The target is an NlpC/P60 domain-containing protein from Haematobacter.

Target sequence: MSAWWADYIGVEYGEEPGKFTCWSLVRQVYADQLGIDLPVYGEIEASDLLRVARAMDAGQASDGWIEVMEPREYDVILMRAPRGNGRVVHVGVVAGGGCLHVEQSTATCLVPLQHFSVAGRIKGFRRKSDEQTGNG

Starting nanobody (both chains numbered sequentially): EVQLVESGGGLVQPGGSLRLSCTASGMRLVIFEMGWYRQAPGNQRELAATITDYGKTNYADSVKGRFTISRDKNTVYLQMNSLKPEDTAVYYCHLVIWRASRGLVDYWGQGTQVTVSS

A model of the two together, with the target as the first chain:
Amino acid sequence: MSAWWADYIGVEYGEEPGKFTCWSLVRQVYADQLGIDLPVYGEIEASDLLRVARAMDAGQASDGWIEVMEPREYDVILMRAPRGNGRVVHVGVVAGGGCLHVEQSTATCLVPLQHFSVAGRIKGFRRKSDEQTGNG
Amino acid sequence: EVQLVESGGGLVQPGGSLRLSCTASGMRLVIFEMGWYRQAPGNQRELAATITDYGKTNYADSVKGRFTISRDKNTVYLQMNSLKPEDTAVYYCHLVIWRASRGLVDYWGQGTQVTVSS
């Protein structure tokens, strides 16, 4: 049948109802496809992801995120500014071996991980290691 | 299917208070906006108050300082204080949500009557 990510393609960037920020796209995918309710992690501004990245690194080990080197379907992709202190400023999710993500000018799209729009920005990958355990 | 169940309307004297509630069920709500619109006889339906899944609120100018919207999971509450005859209307619960196969979708409750009169 059609790929699971097809329904997300074209949804615009935004905080308005019916639009996605980069983290809210990931939250929607996890809810729809995996039945997992990911937290907001205290981020109020849609593009400010420092708290999301800290949650995945600072190890709420009970949150079940692990760092992985080889991406698999549904892994979270952490991305940074090309010229900064390495701060995470963007996220996506692995879909069909690519990066499903949303940015302000492009709407939700799927690009290969080596695509110039993402390749140099990738800081790493995070996998939710827990099954449906209820720690989330 | 999504269902919105409203309660809390009624008759109250000017200066009184009412608390409306609305519970959304039938779907996992992740990214959404819920709230209340109202419609007096002969008027168009107008915003009263809304709240997002991350807690951002919006109020019509005519109710600021008197109405407070809040949320607990899939239930939103509208605390209405210092009620005036002008607040008399049918209050409709409203949910806006994105659905994978449908895009942006909204749902309306059946409405609850609020009457402010001496």
């Amino acid at each position: 049948m059609s790929a699971w990510w097809a329904d997300y393609i074209g949804v615009e960037y935004g905080e308005e109802p019916g639009k996605f920020t980069c983290w809210s796209l990931v939250r929607q995918v996890y809810a729809d496809q995996l039945g997992i309710d990911l937290p907001v992690y205290g981020e109020i501004e849609a593009s400010d992801l420092l708290r999301v990245a800290r949650a995945m690194d600072a190890g709420q080990a009970s949150d079940g995120w692990i760092e992985v080197m080889e991406p698999r379907e549904y892994d979270v992709i952490l991305m940074r500014a090309p010229r900064g202190n390495g701060r995470v400023v963007h996220v996506g999710v692995v879909a069909g071996g690519g990066c499903l993500h949303v940015e302000q000018s492009t709407a939700t799209c799927l690009v290969p991980l080596q695509h110039f729009s993402v390749a140099g920005r990738i800081k790493g990958f995070r996998r939710k290691s827990d099954e449906q355990t209820g720690n989330g | 299917e999504v269902q919105l169940v409203e309660s809390g309307g009624g008759l109250v004297q000017p200066g009184g208070s009412l608390r409306l509630s609305c519970t959304a069920s039938g779907m996992r709500l992740v990214i959404f906006e819920m709230g209340w619109y109202r419609q007096a006889p002969g008027n168009q339906r107008e915003l009263a108050a809304t709240i997002t899944d991350y807690g951002k609120t919006n109020y019509a100018d005519s109710v600021k300082g008197r109405f407070t919207i809040s949320r607990d999971k899939n239930t939103v509450y509208l605390q209405m204080n210092s009620l005036k005859p002008e607040d008399t209307a049918v209050y409709y619960c409203h949910l806006v949500i994105w659905r994978a196969s449908r895009g942006l979708v909204d749902y309306w409750g059946q409405g609850t009557q609020v009457t402010v009169s001496s």

All structures and changes in binding described here come from computation, not measurement.

## Round 1: Ala100 to Tyr

Changing Ala100 to Tyr, in the binder's CDR3, increases the predicted affinity for the target. Alanine touches only target Asp7. Tyrosine keeps that contact, reaches Tyr8 and Asp32, and hydrogen bonds to the backbone of Trp4, although binder Trp98 loses touch with Asp7. A large ring with a polar tip probably suits this partly aromatic, partly acidic surface. The variant becomes the template, the best design so far.

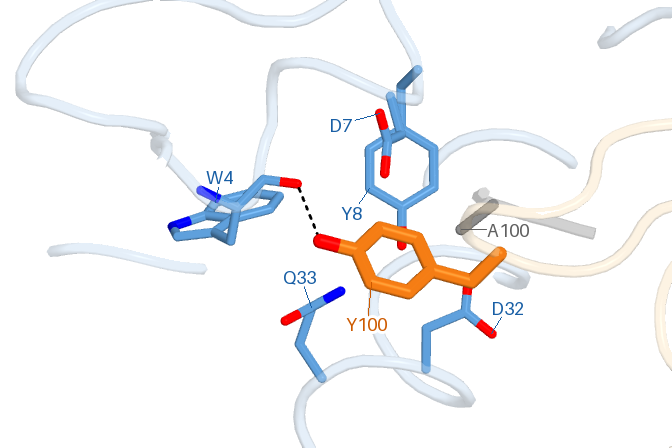
Ala100 to Tyr beside target Trp4, Asp7, Tyr8, Asp32 and Gln33, with the old side chain gray, the new one orange and the target's residues blue. The close-ups each come from a single predicted structure, whose polar contacts are dashed; the discussion ignores those that don't recur across predictions.

## Round 2: Val96 to His

Next to the template, the Val96 to His variant is predicted to bind about equally well. Either side chain at this CDR3 position rests against target Pro17, and the larger, more polar histidine finds no further partner. Val96 is retained.

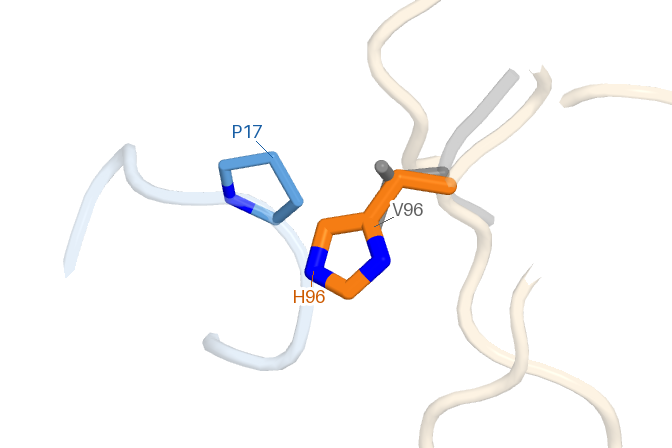
Val96 to His beside target Pro17.

## Round 3: Trp98 to Met

The Trp98 to Met variant performs far worse than the template in the prediction. In CDR3, the tryptophan lies against target Tyr8, Val11, Gly18, Phe20 and Gln28, a largely hydrophobic patch. With methionine, no reliable complex can be modelled. A slender, flexible chain probably cannot replace the broad, rigid indole as an anchor, and Trp98 stays.

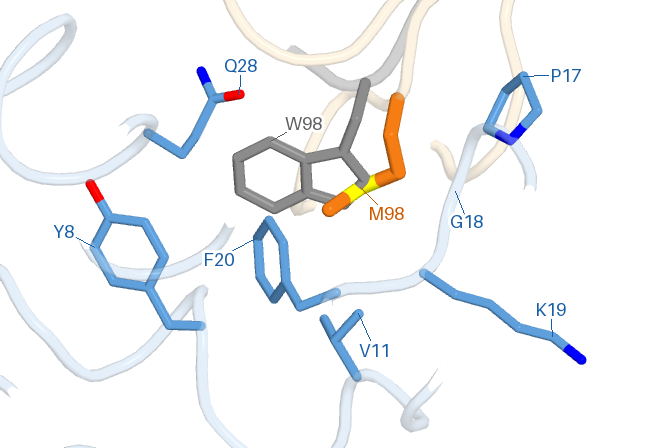
Trp98 to Met among target residues including Tyr8, Val11, Gly18, Phe20 and Gln28.

## Round 4: Positions 31, 53, 54 and 100

Combining Ile31 to Glu, Asp53 to Gln, Tyr54 to Phe and Tyr100 to Ser sharply decreases the predicted affinity. In CDR1, Glu31 still meets target Phe20 and hydrogen bonds to Ser24, but leaves Gln28. In CDR2, Gln53 lacks the aspartate's salt bridge to target Arg27, and Phe54, having no hydroxyl, forfeits hydrogen bonds to Thr21 and Ser24. Ser100 only grazes the surface that tyrosine covered and loses the bond to target Trp4. Any of these losses could contribute, and none of the substitutions is kept.

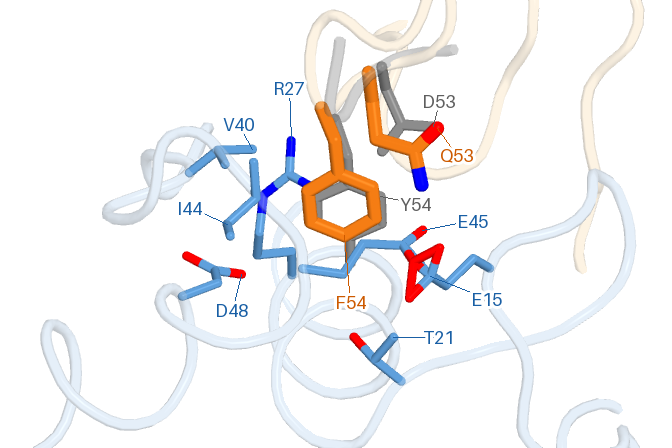
Tyr54 to Phe and Asp53 to Gln near target residues including Glu15, Thr21, Arg27, Val40 and Asp48.

## Round 5: Ser101 to Lys

Compared with the template, the Ser101 to Lys variant is expected to bind better. In CDR3, the serine's hydrogen bond to target Asp7 gives way to a salt bridge with the same residue. Pairing that carboxylate with a positive charge is the likely source of the gain. Lys101 joins Tyr100 in the template.

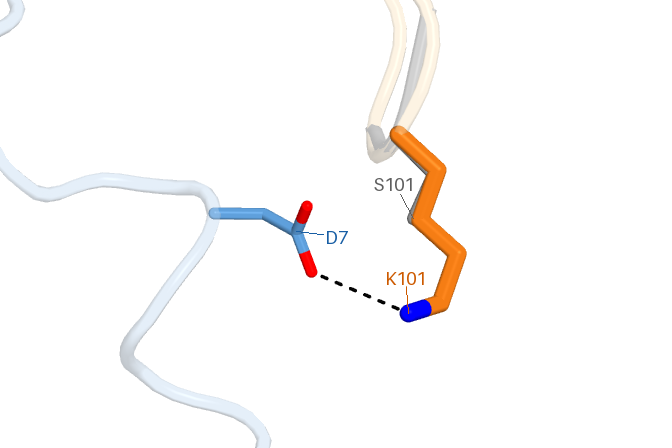
Ser101 to Lys beside target Asp7.

## Round 6: Arg28 to Ile

Against the target, the Arg28 to Ile variant is predicted to perform worse than the template. Both side chains at this CDR1 position contact target Ala31, Gly35 and Asp37. Isoleucine adds Ile36 but cannot form the salt bridge to Asp37. The loop also appears to shift: binder Val30 loses its backbone hydrogen bond to target Arg27, Ile31 leaves target Phe20 and Ser24, and Phe32 meets target Pro17, Gly18 and Phe20. In this setting the losses seem to outweigh the gains, and Arg28 remains.

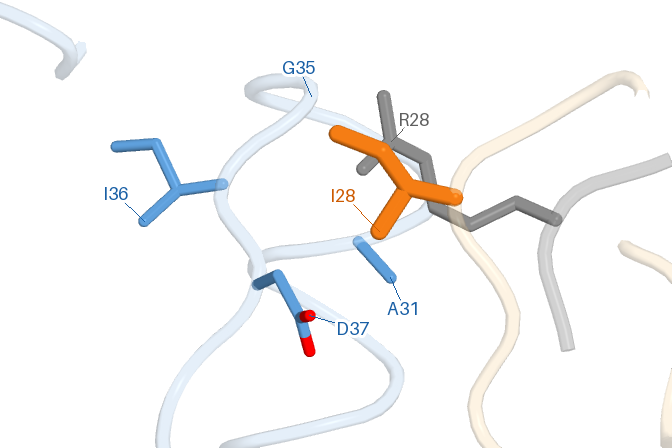
Arg28 to Ile beside target Ala31, Gly35, Ile36 and Asp37.

## Round 7: Positions 28, 98, 100 and 104

With Arg28 to Tyr, Trp98 to Val, Tyr100 to Lys and Leu104 to Ile, the computed affinity falls steeply. No dependable binding arrangement emerges, so the new contacts cannot be described. The set removes the salt bridge to target Asp37 and both large CDR3 rings, and alters the leucine beside target Pro17 and Gly18. Round 3 suggests that losing Trp98 could suffice, but this variant does not separate the effects. The template is unchanged.

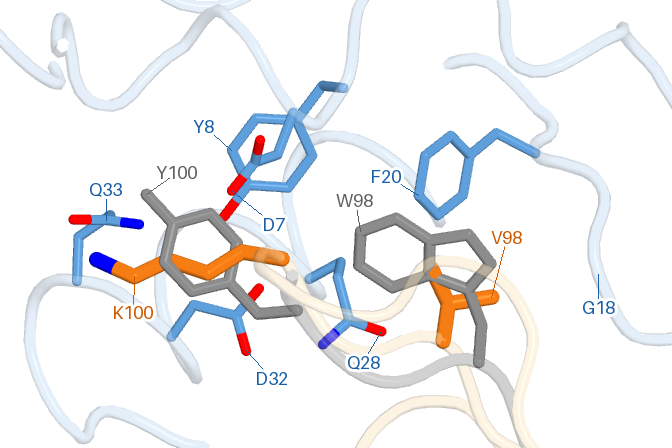
Trp98 to Val and Tyr100 to Lys near target residues including Asp7, Tyr8, Phe20, Gln28 and Asp32.

## Round 8: Positions 28, 31, 32 and 33

The variant carrying Arg28 to Ile, Ile31 to Thr, Phe32 to Trp and Glu33 to Ile, all in CDR1, is predicted to bind better than the template. Ile28 again trades the salt bridge for contact with target Ile36. Thr31 touches the target more lightly than isoleucine did, and Trp32 just brushes target Pro17, where phenylalanine had no stable partner. Ile33 keeps the glutamate's contact with Pro17. Binder Tyr54 moves from target Val40 to Glu15, while Val30 and Asp53 lose their polar links to target Arg27.

The contacts do not readily explain the gain. Removing a negative charge near target Glu15 and Glu16 may help, as may a reshaped loop, but neither idea is tested alone. All four substitutions enter the template.

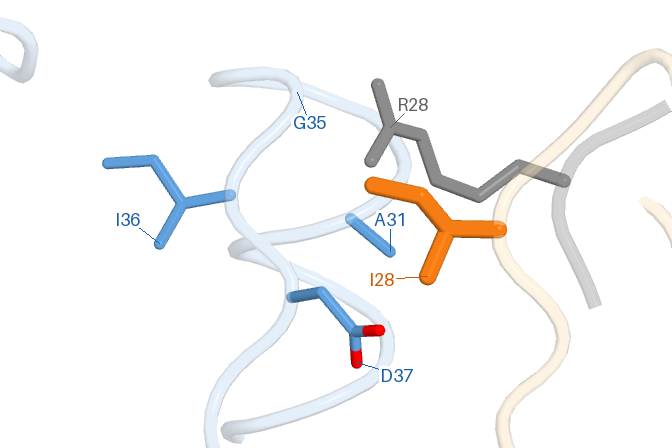
Arg28 to Ile, one of this round's substitutions, beside target Ala31, Gly35, Ile36 and Asp37.

## Round 9: Ile28 to Arg

The Ile28 to Arg reversion performs worse than the template in the prediction. Arginine restores the salt bridge to target Asp37 and hydrogen bonds to the Gly35 backbone, and binder Asp53 again pairs with target Arg27. However, contact with target Ile36 is lost, and binder Lys101 fits less closely against target Asp7. Read with round 6, this suggests that the preference at position 28 depends on the rest of CDR1, and that added polar bonds need not improve a design. Ile28 stays.

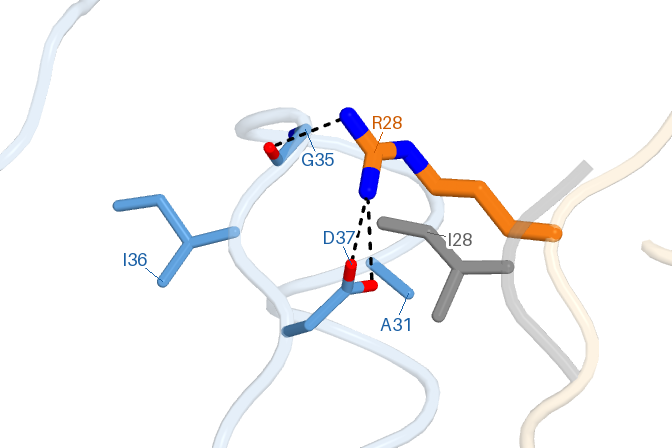
Ile28 to Arg beside target Ala31, Gly35, Ile36 and Asp37.

## Round 10: Positions 31, 54, 100 and 101

Together, Thr31 to Glu, Tyr54 to Phe, Tyr100 to Arg and Lys101 to Gly decrease the predicted affinity. Glu31 hydrogen bonds to target Ser24, and Phe54 keeps the contact with Glu15. Gly101 gives up the salt bridge to target Asp7. Arg100 forms one instead, but lacks the tyrosine's bond to Trp4 and its contact with Gln33. One reading is that arginine alone cannot do the work of the tyrosine and lysine, although the other substitutions may contribute. The set is discarded.

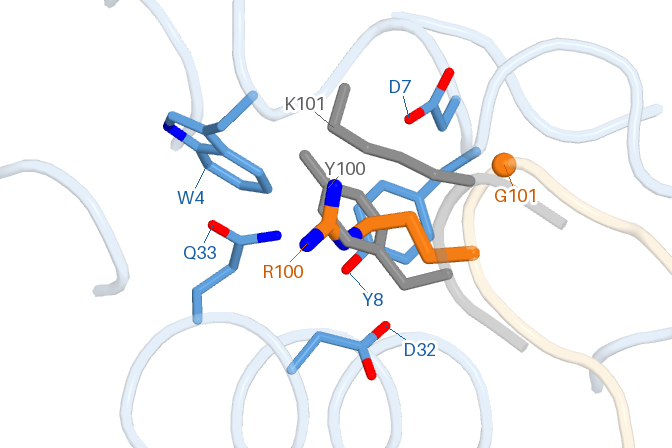
Tyr100 to Arg and Lys101 to Gly near target Trp4, Asp7, Tyr8, Asp32 and Gln33.

## Round 11: Thr31 to Ile

Relative to the template, the Thr31 to Ile variant is expected to bind about as well. Threonine only skims the target, whereas isoleucine sits against target Glu16, Pro17, Phe20 and Ser24. The fuller contact brings no clear benefit, which suggests that Thr31 is not essential to the gain in round 8. The template keeps threonine.

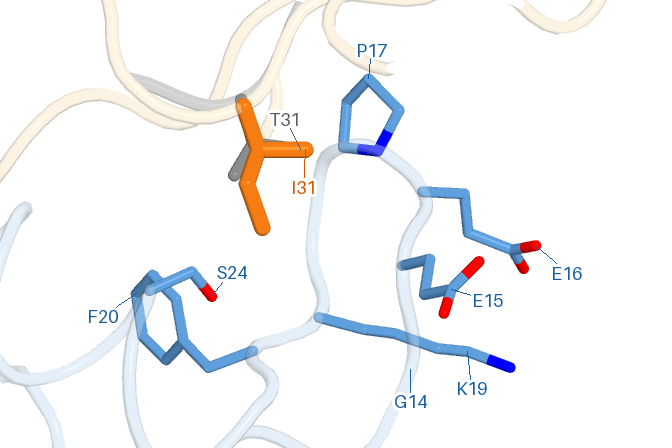
Thr31 to Ile among target residues including Glu16, Pro17, Phe20 and Ser24.

## Round 12: Leu29 to Ala

Against the target, the Leu29 to Ala variant is predicted to perform far worse than the template. This CDR1 leucine makes only glancing contact with target Arg27, and alanine has no lasting contact, so direct interactions hardly explain the drop. Elsewhere, binder Ile28 leaves target Ile36 and Lys101 loosens against target Asp7, although Asp53 regains its salt bridge to target Arg27. Leu29 may support the shape of the loop, and it is retained.

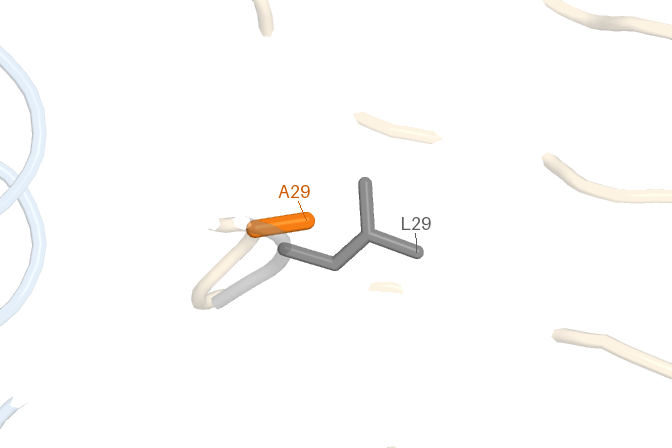
Leu29 to Ala, with no target residue near enough to be drawn.

## Round 13: Ile33 to Leu

The Ile33 to Leu variant's predicted affinity is essentially maintained. Both isomers lie against target Pro17, so the position of the branch seems to matter little. Ile33 remains.

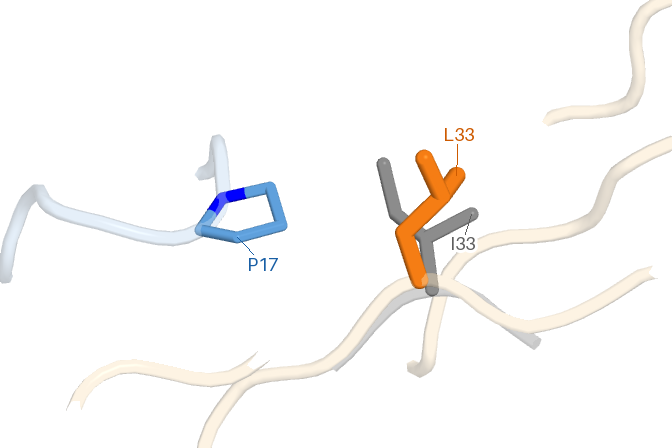
Ile33 to Leu beside target Pro17.

## Round 14: Ile33 to Thr

Next to the template, the Ile33 to Thr variant is also predicted to bind about equally well. The smaller, more polar threonine preserves the contact with target Pro17, suggesting that a strongly hydrophobic side chain is unnecessary here. The template is unchanged.

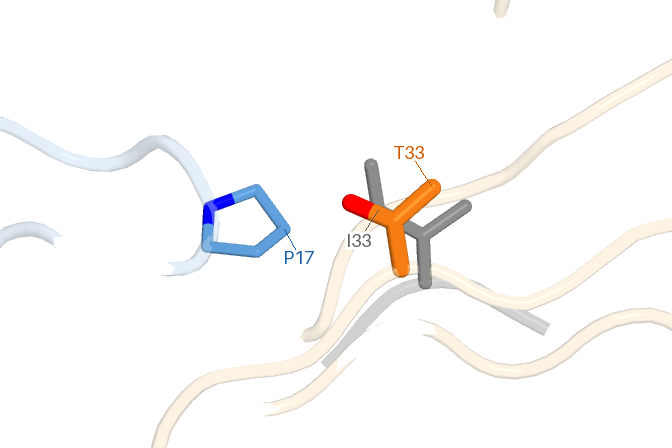
Ile33 to Thr beside target Pro17.

## Round 15: Positions 29, 31, 53 and 98

The variant with Leu29 to Ile, Thr31 to Asn, Asp53 to His and Trp98 to Phe performs worse than the template in the prediction. Ile29, like leucine, scarcely reaches target Arg27. Asn31 gains a hydrogen bond to the backbone of target Lys19, and His53 grazes Glu15 and Arg27, where aspartate had no stable partner. Phe98 keeps target Tyr8, Phe20 and Gln28 but loses Val11 and Gly18. The smaller ring is a plausible cause, though its effect is not isolated. None of these substitutions is kept.

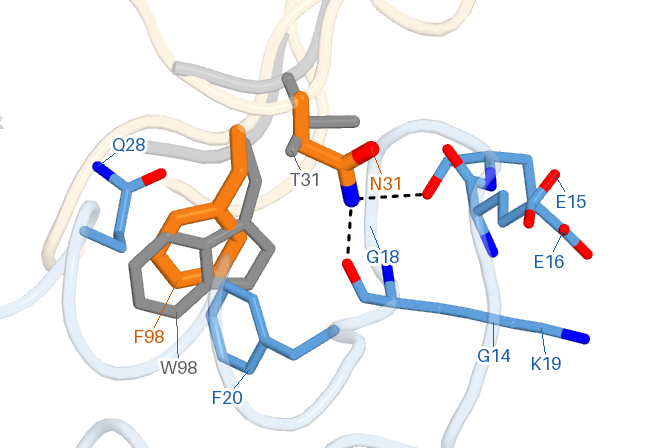
Trp98 to Phe and Thr31 to Asn near target residues including Gly18, Lys19, Phe20 and Gln28.

## Final design and target preferences

The best design is the template from round 8, carrying Ile28, Thr31, Trp32, Ile33, Tyr100 and Lys101. It is predicted to bind far better than the starting nanobody, with a confidently modelled interface.

Final sequence: EVQLVESGGGLVQPGGSLRLSCTASGMILVTWIMGWYRQAPGNQRELAATITDYGKTNYADSVKGRFTISRDKNTVYLQMNSLKPEDTAVYYCHLVIWRYKRGLVDYWGQGTQVTVSS

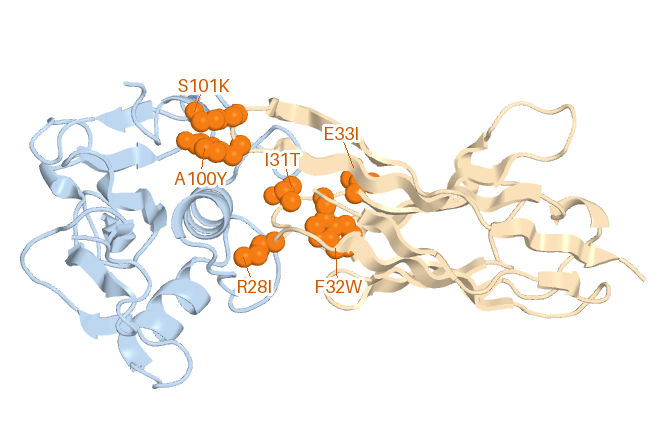
The final complex, with the target pale blue, the binder pale orange and the side chains that differ from the start as orange spheres.

The predictions favor an interface built on CDR3. Position 98 calls for tryptophan's broad ring against target Tyr8, Val11, Gly18, Phe20 and Gln28. Position 100 favors tyrosine, which covers target Asp7, Tyr8, Asp32 and Gln33 and bonds to the Trp4 backbone. Position 101 favors a positively charged lysine facing target Asp7.

In CDR1, the predictions favor keeping Leu29 and choosing position 28 together with its neighbors. Arginine does better there in the original loop, whereas isoleucine, reaching target Ile36, does better alongside Thr31, Trp32 and Ile33. Positions near target Pro17 are more tolerant, accepting Thr or Ile at 31, Ile, Leu or Thr at 33, and Val or His at 96.

The changes to avoid, by these predictions, are shrinking Trp98 or Leu29 and, less certainly, replacing Tyr100, which was tried only in combinations. A salt bridge to target Arg27 or Asp37 is not enough reason to prefer a variant, since the best design has neither.